The binder covered a compact patch on the ferric uptake regulation protein from Thermodesulfobacteriota: chiefly the exposed face of one helix and the serine-containing loop leading into it. Leucine, alanine and tyrosine offered nonpolar surface there, beside a polar asparagine and a lysine.

Target sequence, possibly a single domain of the protein: MDLEKELEEKRALLKEKGIVLTTPRLIILEYLLEHRIHPTAEEIYQALKKRFPSLSLASIYNTLKLFTQLGIVVEFAIDKDKARYDINTNPHAHFKCLHCGQIYDLFNIPLPNYEELEGHKILMAQLYFYGICQRCLKER

Starting design, a 75-residue minibinder: GKKMTKEEAKKEIEEYLKKLSDKKGSPDYYLLQELLFDVEDGYEALENYPQKGISEDIYKELDETIKKAKEVLKQ

The two are predicted to dock like this:
């Protein structure tokens, strides 16, 4: 999917929700669409602060919270101490290599899709795998 | 305590804006308005992300924002 089409889809969702796409919000959205590396808020800040010195760490956190609440991004917790963000909101699993730290998308894994389990309403499910990636196995 | 509250930080910058009220539209006036927005953003982030590491980073950024606002008035 090309960047311009994906950007327009996300803009339409924001418009539907009545959300103004301010300059900081646009910068962060474009970064997420261009760099599909599952970044943390800190990584986004470090990547953007030289080009956009007025962009604050606080605005990045607030924007990511807003985008998560709106379904623009998916927040996931494959790292214990920090949230990561995925602009690809189609349900899929994530894998983290414990050797090199690289995070991969796993698109060919069926995910459970429950509306309710044992009387609990299910709002979200996330599936994480941890192991040694294909690249690291070849280098052993 | 030693940490400035949201209300204290906002009031401080709003007082700076009053001191420049005869220069509405100037670059310094717009900078102060932007810094006030940054203060509001910072306290929103503290509310949304209470984790110690994150909150410490946000407080440092808030301190720098207030320092910048004070420096605008010294020019």

All structures here were computed rather than measured, and each verdict on binding is a prediction drawn from a modeled interface.

At the start, D41, E44, A45 and N48 on the binder's second helix gathered around target N62. Binder Y49, in the following loop, lay against target Y61 and K65, while I54, I58 and E61 on the third helix ran from target Y61 back to S56. A script chose the mutations, applying each round to the running best.

Round 1 introduced A45L/N48G, and the variant ranked lower than the starting design. Binder A45 had rested on target A58 and hydrogen-bonded through its backbone to target N62, while binder N48 had bonded to N62 and touched target K65. The variant could not be placed reliably. Leucine may have crowded a tight spot, or glycine may have cost a useful amide and loosened the helix.

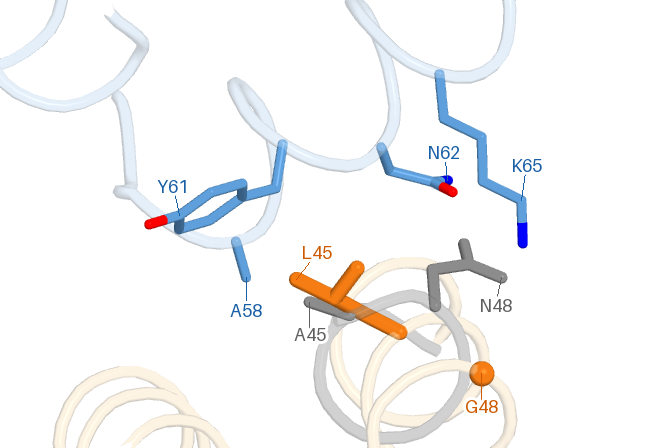
Binder mutations A45L/N48G, with old side chains in gray, new ones in orange, and target A58, Y61, N62 and K65 in blue. Throughout, dashed lines are the polar contacts of just the one model drawn; the text counts only contacts that most of the models share.

In round 2, D41F/E61F was predicted to impair binding. Binder D41 had touched target S59, and binder E61 had hydrogen-bonded to the backbone of target L57 and A58. The first turn of a helix exposes backbone NH groups that suit a carboxylate. Phenylalanine cannot satisfy them, which may be partly why no dependable pose emerged.

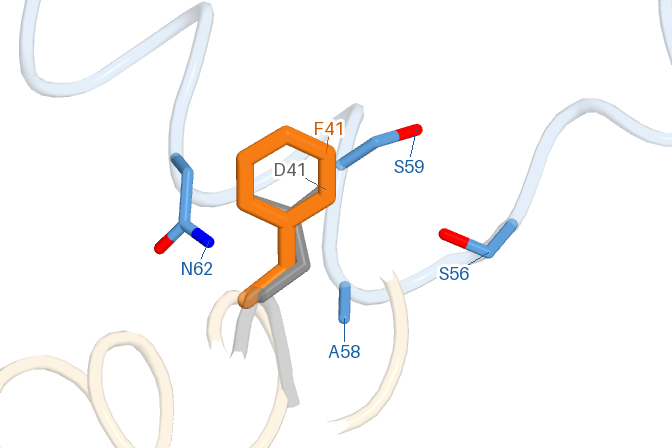
Binder D41F laid onto the earlier design's pose, beside target S56, A58, S59 and N62.

A45E/I54L, in round 3, made the design less likely to bind, by the model, and left its position uncertain. Glutamate put a long, charged side chain where binder A45 had met the methyl group of target A58. Leucine kept binder position 54 nonpolar but changed the shape that had fitted target Y61. Either could have been responsible.

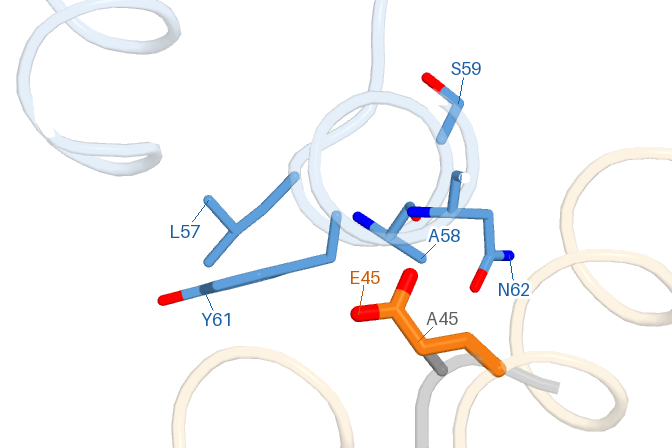
Binder A45E overlaid on the earlier pose, with target L57, A58, S59, Y61 and N62.

Round 4 tried A45F/I58V, which was predicted to be harmful. Binder I58 had nestled among target L57, A58 and Y61, sharing A58 with binder A45. With no trustworthy structure for the variant, one can only infer that the ring was too bulky or that valine left the nonpolar patch less well covered.

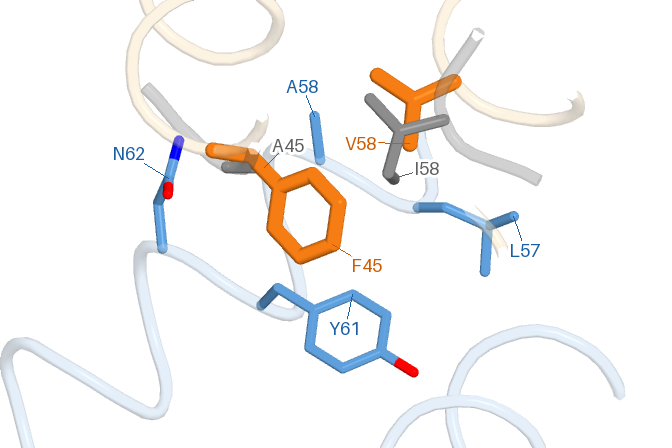
Binder A45F/I58V, with target L57, A58, Y61 and N62.

With E40D/K74A in round 5, the design ranked higher. Neither position, on the binder's second and third helices respectively, had a lasting contact with the target before or after, so their contacts did not explain the gain. Both mutations were carried into the new running best.

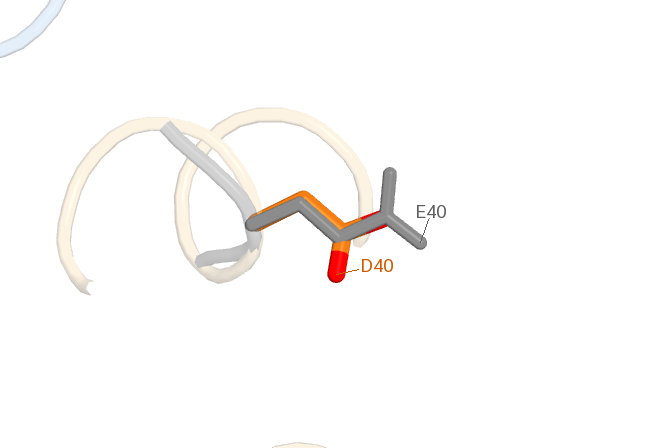
Binder E40D, with no target residue close enough to be drawn.

Round 6 combined E44L/A45V/Y49Q/I54R and ranked far lower than that running best. Binder Y49 had lain against target Y61 and K65 and hydrogen-bonded to their backbone, with binder I54 also touching Y61. Polar replacements plausibly stripped that nonpolar cover, while leucine and valine changed the surface facing target N62 and A58. The model found no convincing arrangement for the complex.

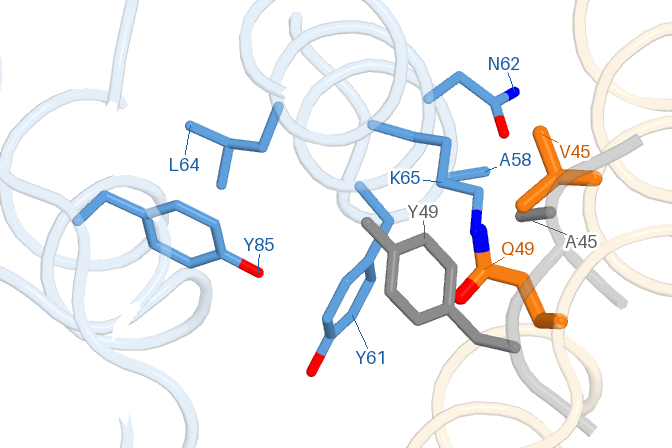
Binder Y49Q and A45V laid onto the earlier pose, with target A58, Y61, N62, L64, K65 and Y85.

In round 7, I58L/E61D was predicted to impair binding severely. Both changes on the third helix look conservative, yet the binder no longer docked with any certainty. Aspartate may have been too short to reach the backbone of target L57 and A58, and leucine's different branching may have fitted poorly against target Y61. Preserving chemical class does not guarantee preserving geometry.

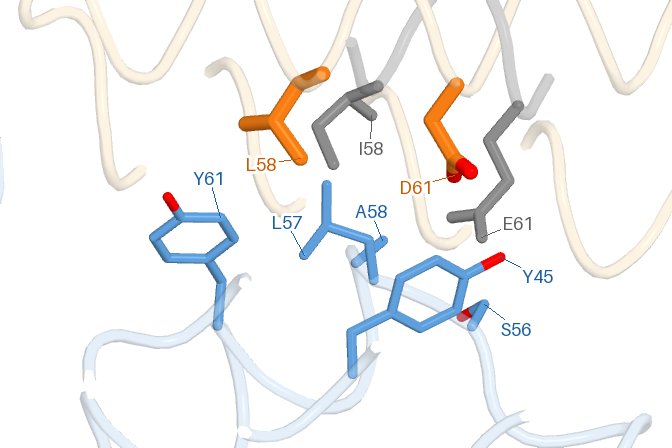
Binder I58L/E61D, with target Y45, S56, L57, A58 and Y61.

The Y49R/I58L variant of round 8 was far less likely to bind, by the model. Both original binder residues had touched target Y61, and their replacements could not be located reliably. Arginine can donate hydrogen bonds but lacks tyrosine's rigid ring. Because I58L also appeared in round 7, it could have contributed to both losses, though it was never tested alone.

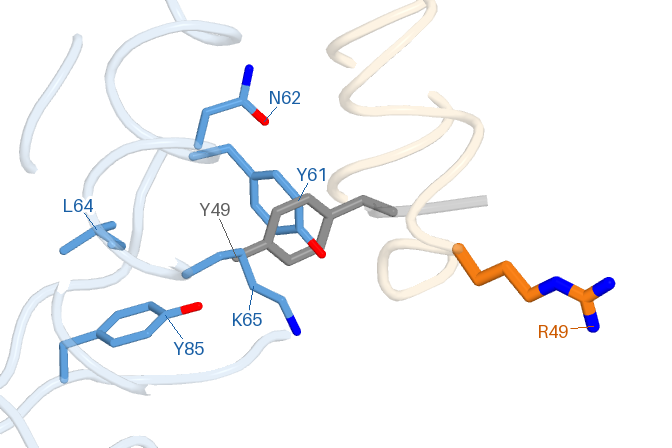
Binder Y49R, with target Y61, N62, L64, K65 and Y85.

Round 9 made N48Q/Y49F, predicted to be very harmful. Glutamine lengthened the binder side chain that had bonded to target N62. Phenylalanine kept the ring at binder position 49 but lacked the hydroxyl for bonding to the backbone of target Y61 and K65. The pose became uncertain, suggesting that the placement of at least one of these polar groups mattered.

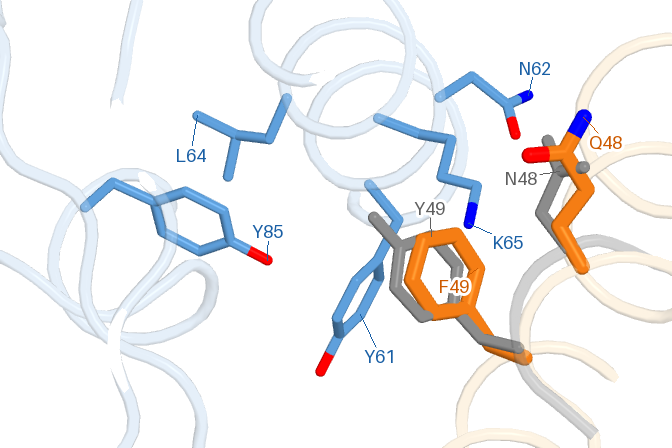
Binder N48Q/Y49F, with target Y61, N62, L64, K65 and Y85.

G42K/D57R followed in round 10 and ranked far lower. Binder D57, on the third helix, had sat near the similarly negative target E42, so reversing its charge might have seemed attractive. However, binder G42 on the second helix had only grazed target A58, and there may have been no room for lysine. Without a credible pose, neither a new salt bridge nor a clash could be established.

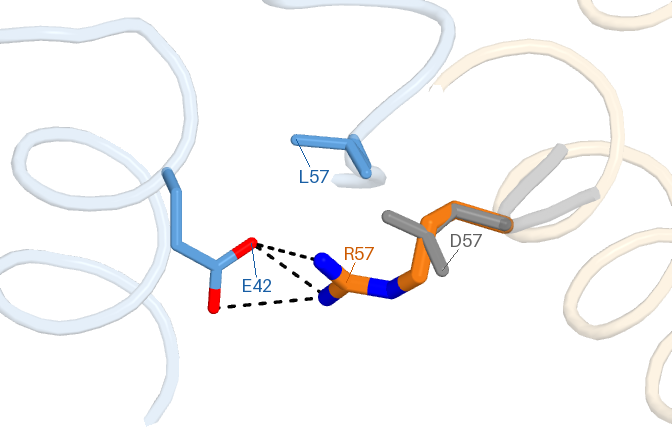
Binder D57R, with target E42 and L57.

Round 11 made the single mutation D38N, which was predicted to improve binding greatly. On the binder's second helix, D38 had made no persistent target contact, and N38 just brushed target S54. The gain belonged to this mutation, but so light a touch hardly explained it. Removing a negative charge from an acidic stretch of the binder, with little change in size, may have helped. D38N joined the running best.

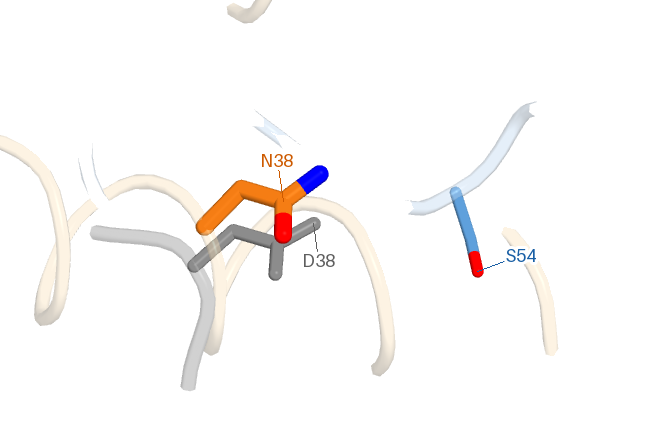
Binder D38N, with target S54.

In round 12, E44T/Y49M ranked far below the updated running best. Binder E44 had leaned on target N62, and binder Y49 on target Y61 and K65; the new contacts were unresolved. Threonine is shorter than glutamate and less suited to helices, while methionine has neither a ring nor a hydroxyl, so either might have unsettled this end of the interface.

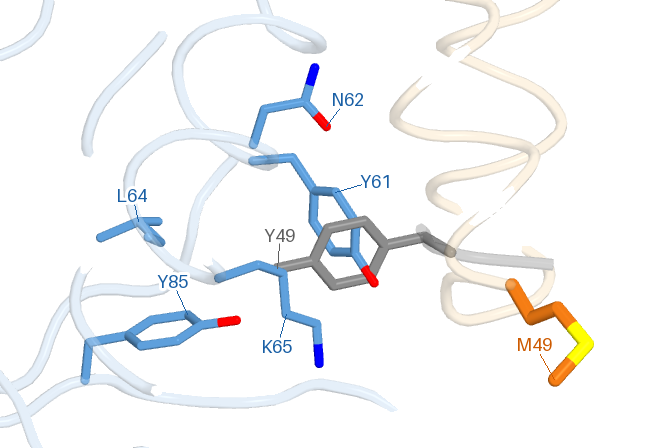
Binder Y49M, with target Y61, N62, L64, K65 and Y85.

Round 13 brought E44Y/N48Y, leaving the design much less likely to bind, by the model. The original binder residues, a helical turn apart, had both met target N62, with N48 supplying a hydrogen bond. No well-defined complex was obtained. Large rings may have been hard to accommodate around that small target amide.

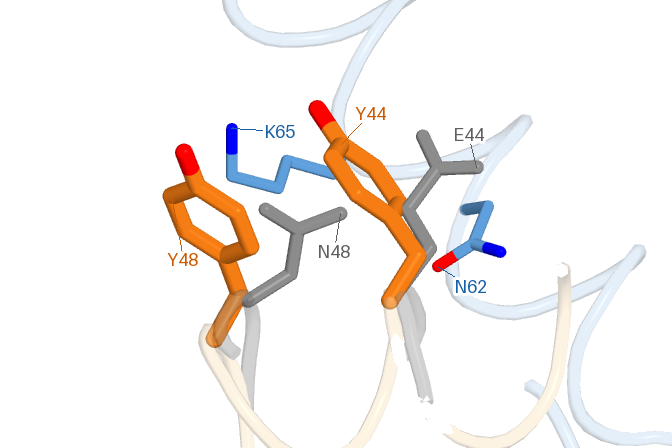
Binder E44Y/N48Y, with target N62 and K65.

D57P/L73I, in round 14, was predicted to be helpful. Binder D57 had only skimmed target L57, whereas proline settled against it, a reasonable nonpolar pairing. Binder position 73, farther along the third helix, still made no regular contact. Elsewhere, binder N38 gained a hydrogen bond to the backbone of target S54, and binder D41 gained one to target S59. In exchange, binder N48 lost its bond to target N62, binder Y49 its bond to the target K65 backbone, and binder I58 its contact with target L57. Proline may have shifted the fit, but its effect was not isolated. Both mutations were kept.

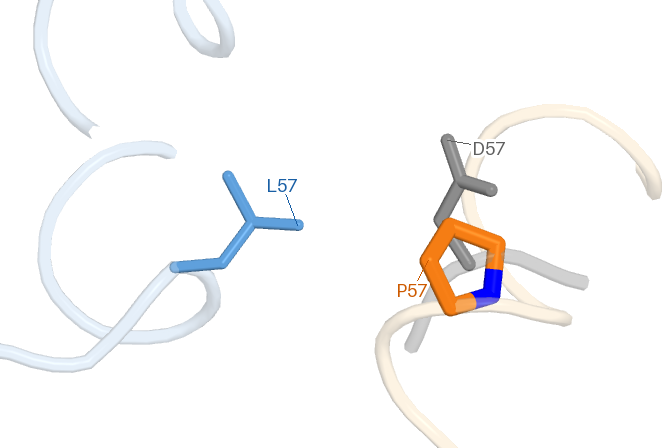
Binder D57P, with target L57.

Round 15 tested E34R/E44Q/P57Q/E61P, and the result ranked far lower. Binder E34, E44 and P57 had touched target S54, N62 and L57, respectively. Proline at binder position 61 removed the carboxylate that had engaged the target backbone and may also have distorted the third helix. It was a plausible culprit, but the simultaneous changes and an unreliable pose left the cause open.

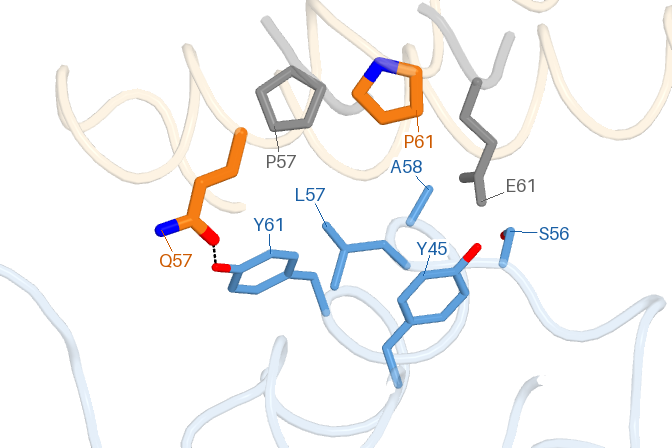
Binder P57Q and E61P, with target Y45, S56, L57, A58 and Y61.

With K3R/E34N/F37E/S55Q in round 16, the design became more likely to bind, by the model. Binder position 34, on the second helix, gave up its contact with target S54. The other sites, in the binder's opening loop and its second and third helices, had no consistent contact before or after. Binder N48 regained its bond to target N62 and binder I58 gained contact with target L57 and A58, while binder D41 lost its bond to target S59. The benefit was perhaps indirect, and all four mutations entered the running best.

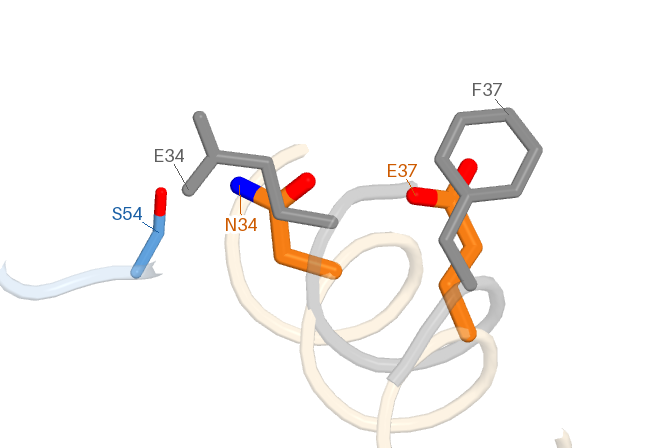
Binder E34N and F37E, with target S54.

Round 17 applied A45G/E61K, predicted to impair binding sharply. Glycine removed the binder methyl group that had met target A58. Lysine put a positive charge where binder E61 had accepted hydrogen bonds at the start of the target helix, a setting that generally favors negative charge. Either might explain why the binder had no clear placement.

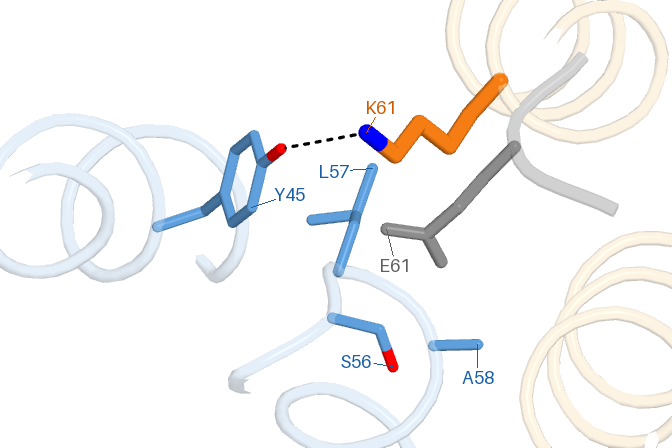
Binder E61K, with target Y45, S56, L57 and A58.

In round 18, D41E/E61Q ranked lower than the running best. Binder E41 formed hydrogen bonds to target S56 and S59 and kept its backbone bond to target N62, but lost contact with target A58. Binder Q61 bonded to target Y45 and still reached the target L57 backbone, yet no longer packed against L57 or bonded to the A58 backbone. The new hydrogen bonds apparently did not compensate, perhaps because a neutral amide caps a helix less well than a carboxylate.

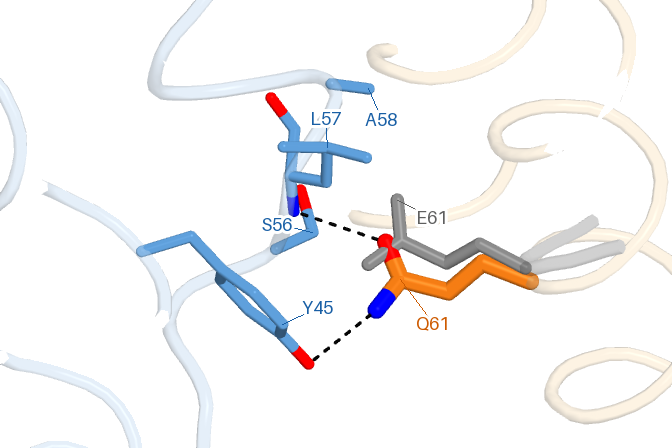
Binder E61Q, with target Y45, S56, L57 and A58.

The overall best was the design from round 16, which carried K3R/E34N/F37E/D38N/E40D/S55Q/D57P/L73I/K74A. It ranked far higher than the start, and its interface was modeled with confidence.

Final sequence: GKRMTKEEAKKEIEEYLKKLSDKKGSPDYYLLQNLLENVDDGYEALENYPQKGIQEPIYKELDETIKKAKEVIAQ

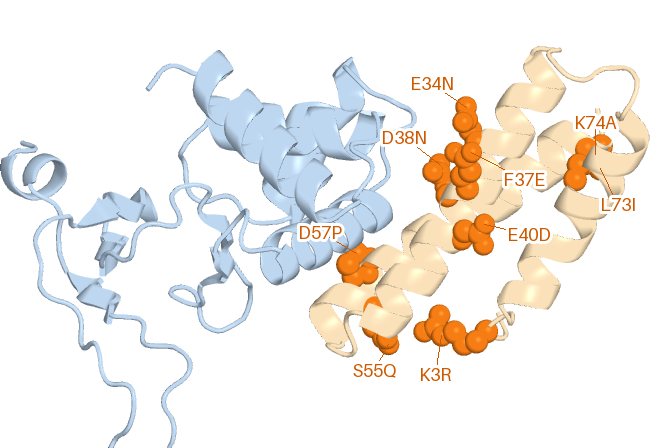
The whole final complex, with the target in pale blue, the binder in pale orange, and side chains that differ from the start as orange spheres.

For this target, the predictions favor a binder that follows the exposed helix closely. At the start of that helix, they favor glutamate at binder position 61, reaching the backbone of target L57 and A58. Over target L57, A58 and Y61, they favor a fitted nonpolar surface made of binder I54, P57, I58 and the small A45. Around target N62, they favor the polar binder residues D41, E44 and N48, with binder Y49 offering both ring and hydroxyl to target Y61 and K65. At the rim, neutral asparagine is favored over aspartate at binder position 38, the only preference isolated by a single mutation.

The remaining preferences are inferred from combined mutations. These argue against enlarging or removing the side chain at binder position 45, replacing tyrosine at 49, reshaping the isoleucines at 54 and 58, crowding target N62 with rings, or changing the length or charge of binder E61. The predictions favor keeping the original central contacts intact and seeking gains around their edges.